Substitutions in an antibody Fv modelled against a helix-turn-helix regulator

The surface this antibody fragment covers consists of a short loop, the helix that follows it, and the end of another helix farther along the chain. It mixes small hydrophobic patches and exposed backbone with charged side chains. It belongs to the target, a helix-turn-helix transcriptional regulator from Mycobacteriales. Every structure and binding outcome here is computed, and none is measured.

Target sequence: MSPADEPKHALNATLATFGARLRARRIELGLSQEAAAVRCGVHSSYFARAERGQRSSRIETVMRLADGLDTTPGDLLNGLPFDT

Starting Fv: VH: EVQLVESGGGLVKPGGSLKLSCAASGFTVSKYHMSWVRQTPEKRLELVAHIVKNGGLTYYPDTVKGRFTISRDNAKNTLYLQMSSLKSEDTAMYYCTRESGTPPAMDYWGQGTTLTVSS VL: DIVMTQSHKFMSTSVGDRVSITCKASQDIDIYLAWYQQRPGQSPKLLIYSASIRHTGVPDRFTGSGSGTDFTFTISSVQAEDLAVYYCQQYHNVPFTFGGGTKLEIK

Predicted complex (target, then binder):
């Protein structure tokens, strides 16, 4: 049984979509959030917040996330919505 | 033909140090997450060191943190476990393990090398 | 640390019988659980991952089930070579931790 997530809203659509991509890839790899955070070299709280669209990751952090999840920065970033 | 061959075990007095080696073949160590897992005389299993592929990030349980260091030499395709401040509780068979890429289960284990810590 | 409990250290069975080994996690680990077999004198061998998925080459008689905190490993028709210690392991939280093992004895 997955832990119950309390709903929290994303900062914007860009980060919501980015976070959904992180979550989808993590689940595809069979990783918990903590196991994924270890692979990415980030704190587990950072990873969880990024999945919820609550962290605007710096370029180097995007590189770490992509590497730890065995994907590319392009797969995480391409086609993200951006509507100011 | 994945193989993991541990070596360097032996008898050490409490407070001593020892370095274990794990020679890998059939794959490139830098492309896999790897661990050291020990099995006590009571047959309990404990992961004692983990190294993340590529970037080399490591983690350890509190039981050995500060005393054990995992490392690798990519040119020799070899994983290491440096152990210091050894205690009688560290007496075990030490296995080198490789994680499967997805999920993080350990799909290959070596034959093990024995450490005995005794006065 | 997440404690993995296998309530039976020993289980006795006969060839052809169905046997189930249980594993309980001290907190919710979703499906992030593996099962290993260790035959006498051998290294552990991965059988099941993600609670229920057989590793490549593992015979159909080995199955796993469960999620959350309660997990079961079943051998549907025990064979003589199944004499081994069976370990569960969680990989939900760091550090990844193992159950104490269940030794299956064949009568």

Numbering runs sequentially along each chain and follows no antibody scheme. Binder residues are marked VH or VL, and unmarked residues belong to the target. At the start, VH surrounds Arg39 and reaches Asp67 and Asp70, while VL covers Gly30 to Glu34. Each round is compared with the parent sequence, the best design up to that point.

Round 1 combines VH Pro104→Arg and VL Tyr32→Arg. The proline rests on Leu31, while the tyrosine lies across Gly30, Leu31 and Ser32 and hydrogen-bonds to the Leu31 backbone. The pair leaves the Fv a far weaker predicted binder. No reliable pose emerges. Flexible, charged chains may be poor replacements for rings against this loop, although the two effects cannot be separated.

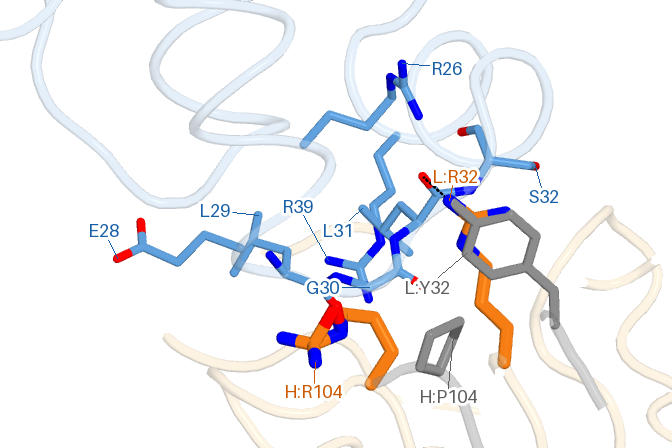
VL Tyr32→Arg and VH Pro104→Arg near Gly30, Leu31 and Ser32, with old side chains gray, new ones orange and target residues blue. Each close-up shows one of several predicted models, with close polar atoms joined by dashes; the text follows the consensus of the predictions, so the two can differ.

Round 2 makes VH His33→Glu, replacing a ring that lies against Arg39 and hydrogen-bonds to it. As I read the prediction, this is a loss for binding. The variant's position on the target is uncertain. An acid might seem ideal beside arginine, but VH Glu99 already forms that salt bridge, and a second carboxylate probably cannot replace the ring's packing.

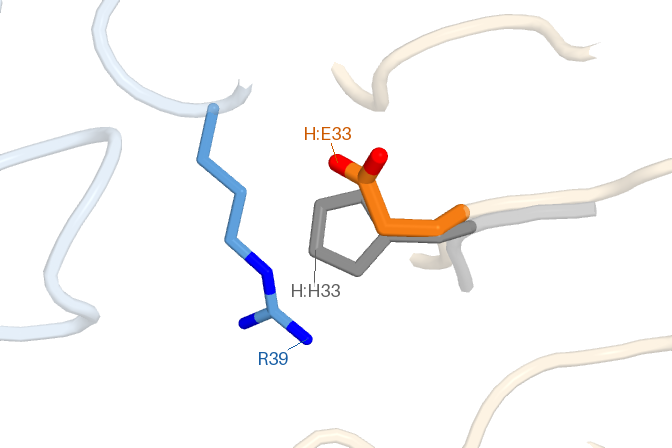
VH His33→Glu beside Arg39.

Round 3 makes VH Gly55→Asn, at a CDR-H2 position with no lasting target contact. The variant's modelled grip on the target is tighter than before. The new amide hydrogen-bonds to Asp67 and the Arg39 backbone, which apparently outweighs the hydrogen bonds that VL Asn93 and VL Val94 lose with Glu34. This variant becomes the parent sequence.

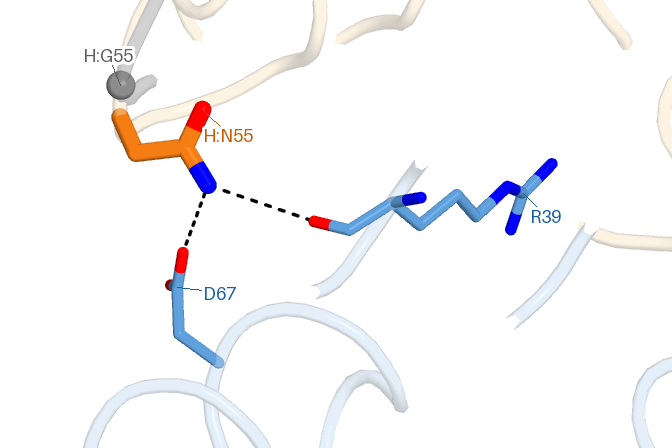
VH Gly55→Asn with Arg39 and Asp67.

Round 4 pairs VH Leu57→Phe with VL Phe96→Tyr. The leucine grazes Val38, Cys40 and Gly41, and the VL phenylalanine just reaches Ala35. With both in place, the binder appears to match the parent sequence in predicted affinity. VH Phe57 settles on Gly41, VL Tyr96 remains marginal, and VH Val52 gains contact with Val38 as VH Pro103 leaves Gly30. These small exchanges may cancel, and neither substitution is kept.

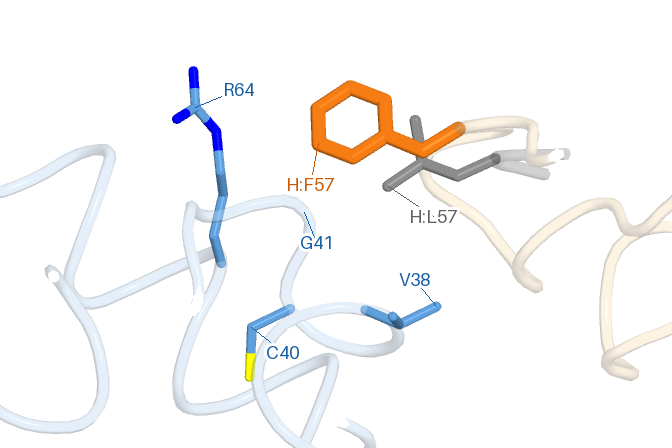
VH Leu57→Phe near Val38, Cys40 and Gly41.

Round 5 combines VL Tyr32→Leu and VL Tyr91→Ile. The first tyrosine covers the Gly30 to Ser32 loop, and the second only brushes Gly30, Ser32 and Ala35. All told, the variant is predicted to bind much more weakly. It yields no dependable complex. Branched aliphatic side chains offer neither a flat face nor a hydrogen-bonding group, which may matter over exposed backbone.

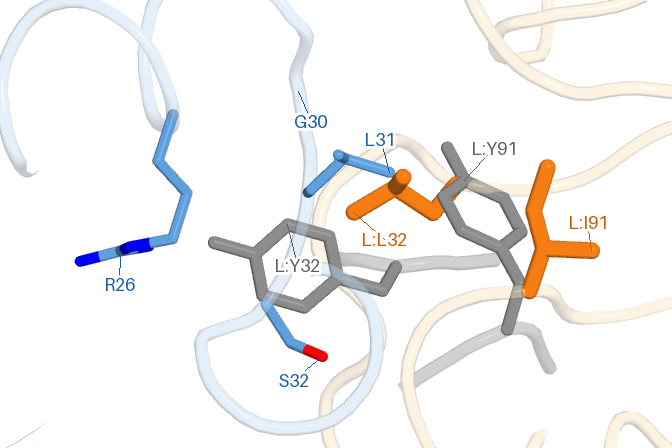
VL Tyr32→Leu and VL Tyr91→Ile by Gly30, Leu31 and Ser32.

Round 6 brings VH Asn54→Ser, VH Asn55→Lys and VL Asn93→Gln. Both VH asparagines hydrogen-bond to Asp67, VH Asn55 also bonds to the Arg39 backbone, and VL Asn93 leans on Glu34. Per the model, the set probably lowers affinity. The serine and glutamine preserve their predecessors' contacts, but the lysine finds no stable partner. Losing the bonds made by VH Asn55 is the likeliest cause, though it is not tested alone.

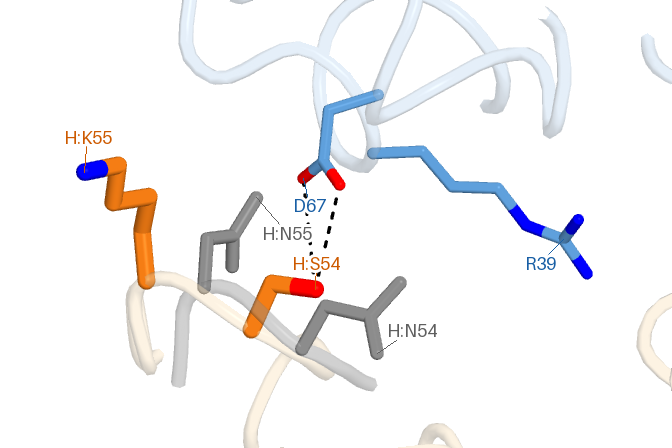
VH Asn54→Ser and VH Asn55→Lys with Arg39 and Asp67.

Round 7 alters CDR-H3 with VH Gly101→Gln, VH Thr102→Met and VH Pro104→Asp. The glycine skims Arg39 and Asp70, the threonine meets Leu29, and the proline sits on Leu31. These substitutions leave the Fv a much weaker binder in the prediction. The model cannot place it with confidence. Removing glycine and proline may reshape the loop, and aspartate is an unlikely partner for leucine.

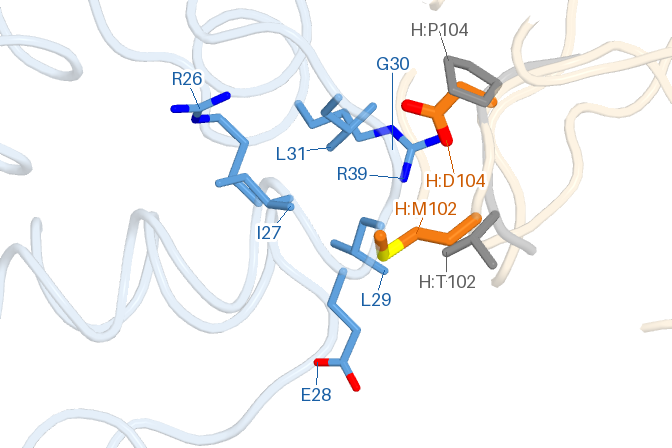
VH Thr102→Met and VH Pro104→Asp near Leu29 and Leu31, with the variant laid onto the earlier design's pose.

Round 8 makes VH His33→Tyr, again replacing the ring that touches and hydrogen-bonds to Arg39. The way I see it, this is a large loss for predicted binding. No trustworthy pose results. Since both an acid and a larger aromatic fare poorly, the site seems to depend on histidine's particular size and placement of polar atoms.

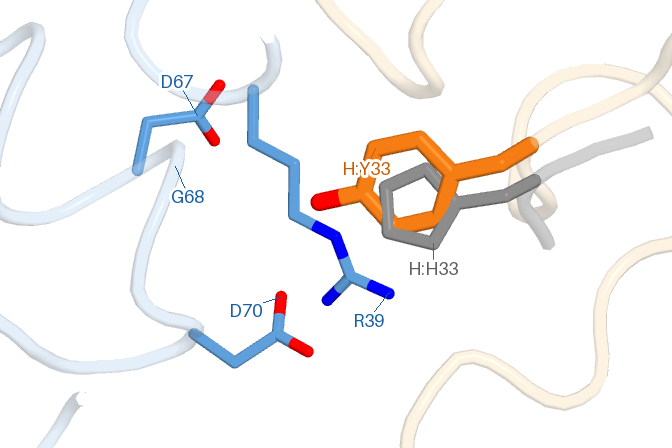
VH His33→Tyr near Arg39, Asp67 and Asp70.

Round 9 combines VH Asn54→Ile, VH Thr102→Ile and VL Phe96→Trp. The original residues hydrogen-bond to Asp67, rest on Leu29 and graze Ala35, respectively. The variant's computed grip is far looser than before. Each new side chain lies against the same partner, but the bond from VH position 54 to Asp67 is gone. VH His33 also loses its bond to Arg39, although the VH Ser100 backbone gains one. Added hydrophobic bulk seems a poor exchange for these polar contacts.

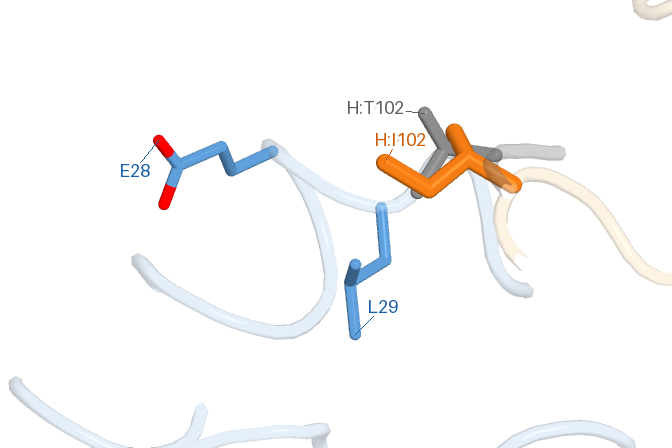
VH Thr102→Ile beside Glu28 and Leu29.

Round 10 makes VL Tyr32→Trp, changing the residue that spans Gly30 to Ser32 and bonds to the Leu31 backbone. With tryptophan in place, the modelled binder appears to equal the parent sequence. The indole rests on Gly30 alone, and VH Pro104 leaves Leu31, but VL His92 and VL Asn93 form new hydrogen bonds with the loop. The rearrangement seems to compensate without improving anything, and tyrosine stays.

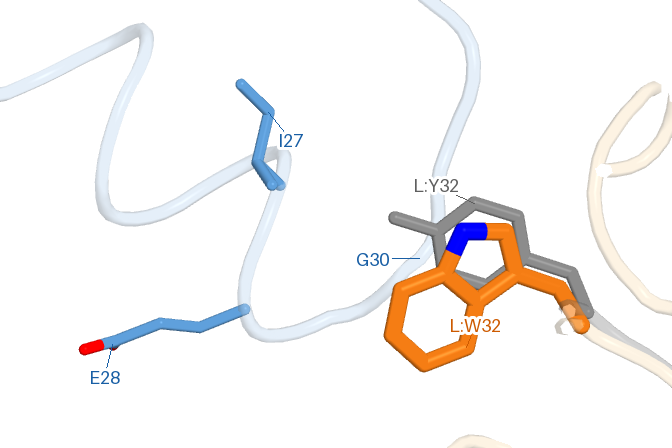
VL Tyr32→Trp near Ile27, Glu28 and Gly30, with the old binder laid onto the new pose.

Round 11 makes VL Tyr32→Leu on its own, removing the same ring and hydrogen bond from the loop. Overall, the variant is expected to bind far more weakly. Again there is no credible pose, so this substitution alone could account for round 5. Set beside tryptophan, it suggests that the loop needs a broad aromatic face and that hydrophobicity is not enough.

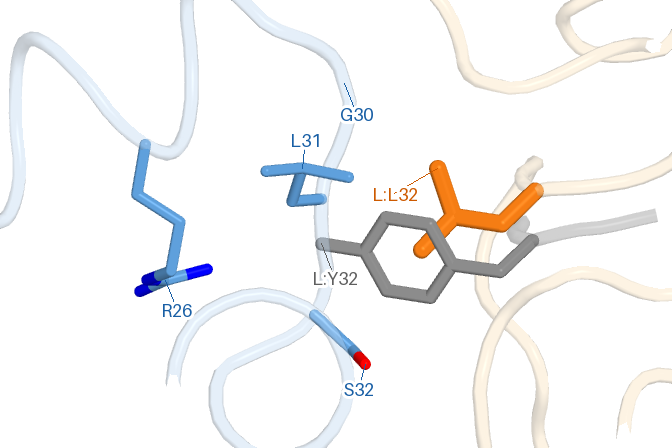
VL Tyr32→Leu over Gly30, Leu31 and Ser32.

Round 12 brings VH Leu57→Lys, VH Tyr59→Leu and VL Asn93→Ser. The leucine lightly touches Val38, Cys40 and Gly41, the tyrosine no longer holds its starting contact with Val38, and the asparagine lies on Glu34. According to the model, the combination probably boosts affinity. VH Lys57 rests on Gly41, and VH Leu59 and VH Val52 meet Val38, which VL Val94 releases. VL Ser93 scarcely reaches Glu34, but the VL Val94 backbone regains its bond there. Better hydrophobic cover of Val38 is a plausible contributor, and all three substitutions enter the parent sequence.

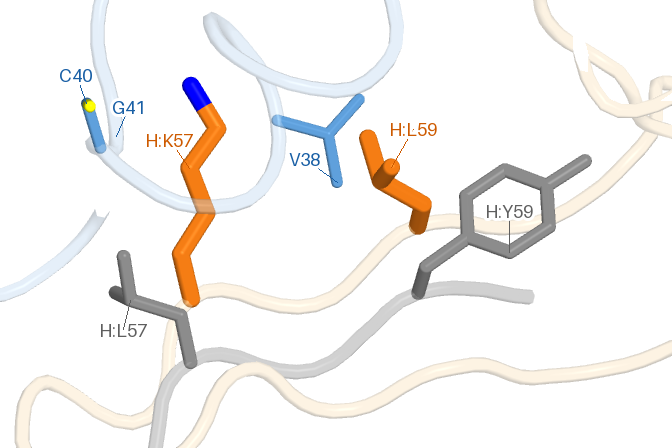
VH Leu57→Lys and VH Tyr59→Leu around Val38, Cys40 and Gly41.

Round 13 combines VH Pro103→Lys, VL Tyr32→Phe and VL Val94→His. In this parent, the proline's backbone bonds to Arg39, the valine's to Glu34, and the tyrosine bonds to the Leu31 backbone. The changes leave the Fv a weaker predicted binder. Phenylalanine still covers the loop, histidine meets Val38 and lysine grazes Arg39, but none keeps the old hydrogen bond. Those losses, or a positive charge near arginine, could be responsible.

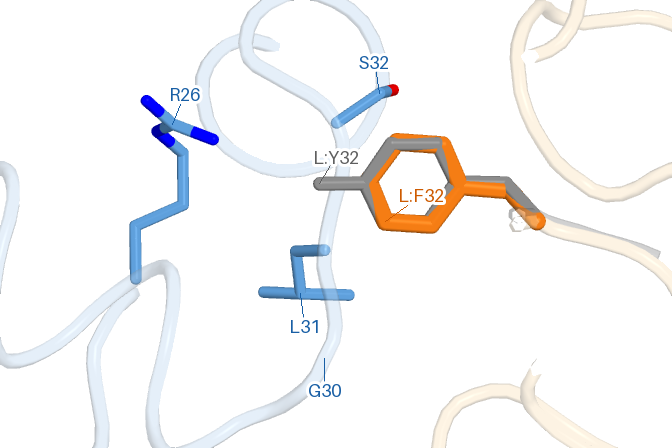
VL Tyr32→Phe against Gly30, Leu31 and Ser32.

Round 14 pairs VH Pro103→Phe with VL Tyr32→Lys, replacing the backbone partner of Arg39 and the ring over Gly30 to Ser32. To my eye, the computed result is a severe loss for binding. No convincing pose is found. This fits every other nonaromatic replacement of VL Tyr32, though the bulky phenylalanine may contribute too.

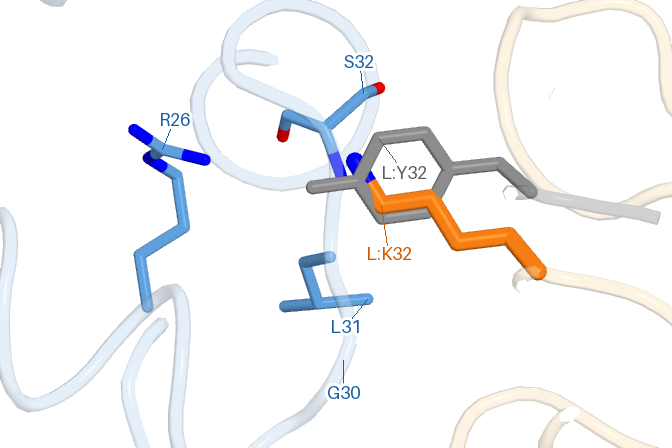
VL Tyr32→Lys near Arg26, Gly30, Leu31 and Ser32.

Round 15 makes VH Pro103→Ser and VL Pro95→Leu. The VH proline bonds to Arg39 through its backbone, and the VL proline has no persistent target contact. The variant's predicted grip is tighter than before. The serine only brushes Leu29 and Gly30, and the leucine stays off the target. Elsewhere, VH Asn54 gains a bond to the Asp67 backbone, VL His92 reaches Glu34 and VL Val94 meets Ala35, while VH Val52, VH Thr102 and the VL Val94 backbone lose contacts. The benefit seems indirect, perhaps from loops resettling without their prolines. Both substitutions are carried forward.

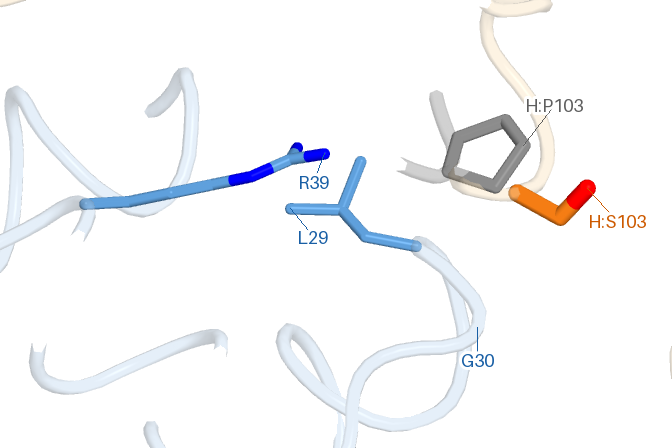
VH Pro103→Ser near Leu29, Gly30 and Arg39.

Round 16 makes VH Lys57→Phe, where the lysine now just grazes Val38. With phenylalanine in place, the binder is predicted to fall far short of the parent sequence. The ring lies against Val38, but VH Asn54 loses its bond to the Asp67 backbone. The contacts hardly explain so large a drop. Phenylalanine appears tolerated in round 4, so the difference may reflect the changed surroundings or the value of lysine itself.

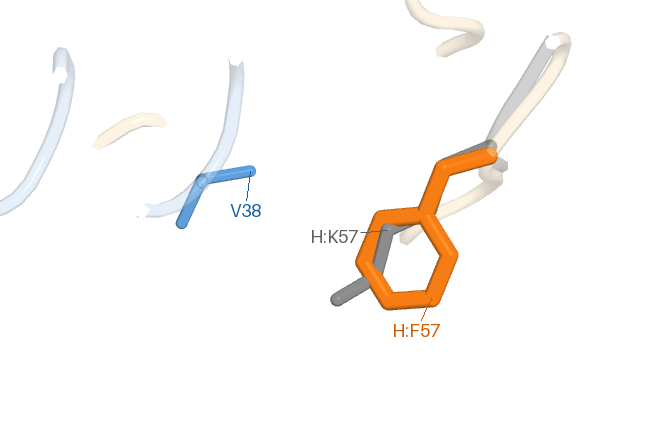
VH Lys57→Phe beside Val38.

Round 17 makes VH Asn54→Lys. The asparagine nestles against Asp67 and Gly68 and hydrogen-bonds to Asp70 and the Asp67 backbone. All told, the variant binds more weakly in the model. Lysine forms a salt bridge with Asp67 but gives up the other contacts, and VL His92 no longer lies on Glu34. An exposed ion pair is probably worth less than the close fit of the short amide.

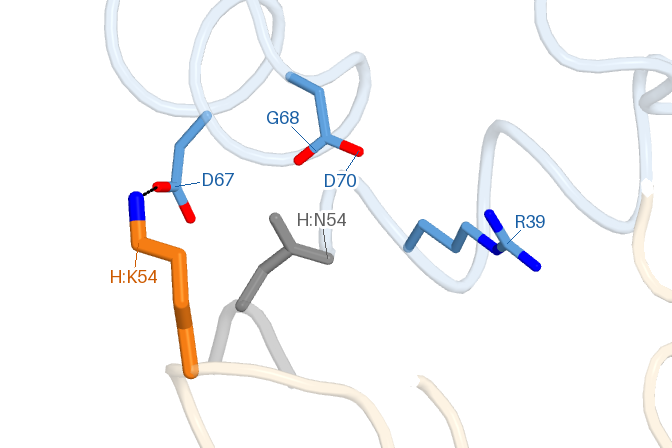
VH Asn54→Lys near Asp67, Gly68 and Asp70.

The best design is therefore the one from round 15. It carries VH Gly55→Asn, VH Leu57→Lys, VH Tyr59→Leu, VH Pro103→Ser, VL Asn93→Ser and VL Pro95→Leu. Its predicted binding is far better than that of the starting Fv, although its modelled interface is only moderately certain.

Final Fv: VH: EVQLVESGGGLVKPGGSLKLSCAASGFTVSKYHMSWVRQTPEKRLELVAHIVKNNGKTLYPDTVKGRFTISRDNAKNTLYLQMSSLKSEDTAMYYCTRESGTSPAMDYWGQGTTLTVSS VL: DIVMTQSHKFMSTSVGDRVSITCKASQDIDIYLAWYQQRPGQSPKLLIYSASIRHTGVPDRFTGSGSGTDFTFTISSVQAEDLAVYYCQQYHSVLFTFGGGTKLEIK

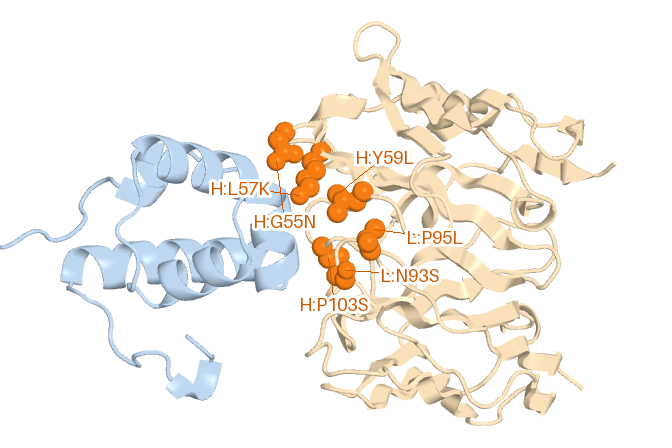
The whole final complex, with the target pale blue, the binder pale orange and side chains that differ from the start as orange spheres.

On this target, the predictions favor an aromatic residue at VL position 32 over the Gly30 to Ser32 loop. Tyrosine also hydrogen-bonds to the Leu31 backbone and, in the final model, to Arg26, while tryptophan does about as well. VH Pro104 covers Leu31, and VL His92 bonds to Ser32 and Glu34. Arg39 is best served by VH His33 together with the acid of VH Glu99. Asp67 and Asp70 suit the short amide of VH Asn54 and the salt bridge from VH Lys53. Asparagine is also favored at VH position 55, though its contacts are not prominent in the final model. Ala35 and Val38 take moderately sized aliphatic partners, VL Val94 and VH Leu59.

The predictions weigh against nonaromatic residues at VL position 32, glutamate or tyrosine in place of VH His33, lysine in place of VH Asn54, and phenylalanine in place of VH Lys57. Charged replacements for VH Pro104 also look risky, though they appear only in combinations. Across this surface, an opposite charge or extra bulk tends to be a poor trade for a well-placed ring or hydrogen bond.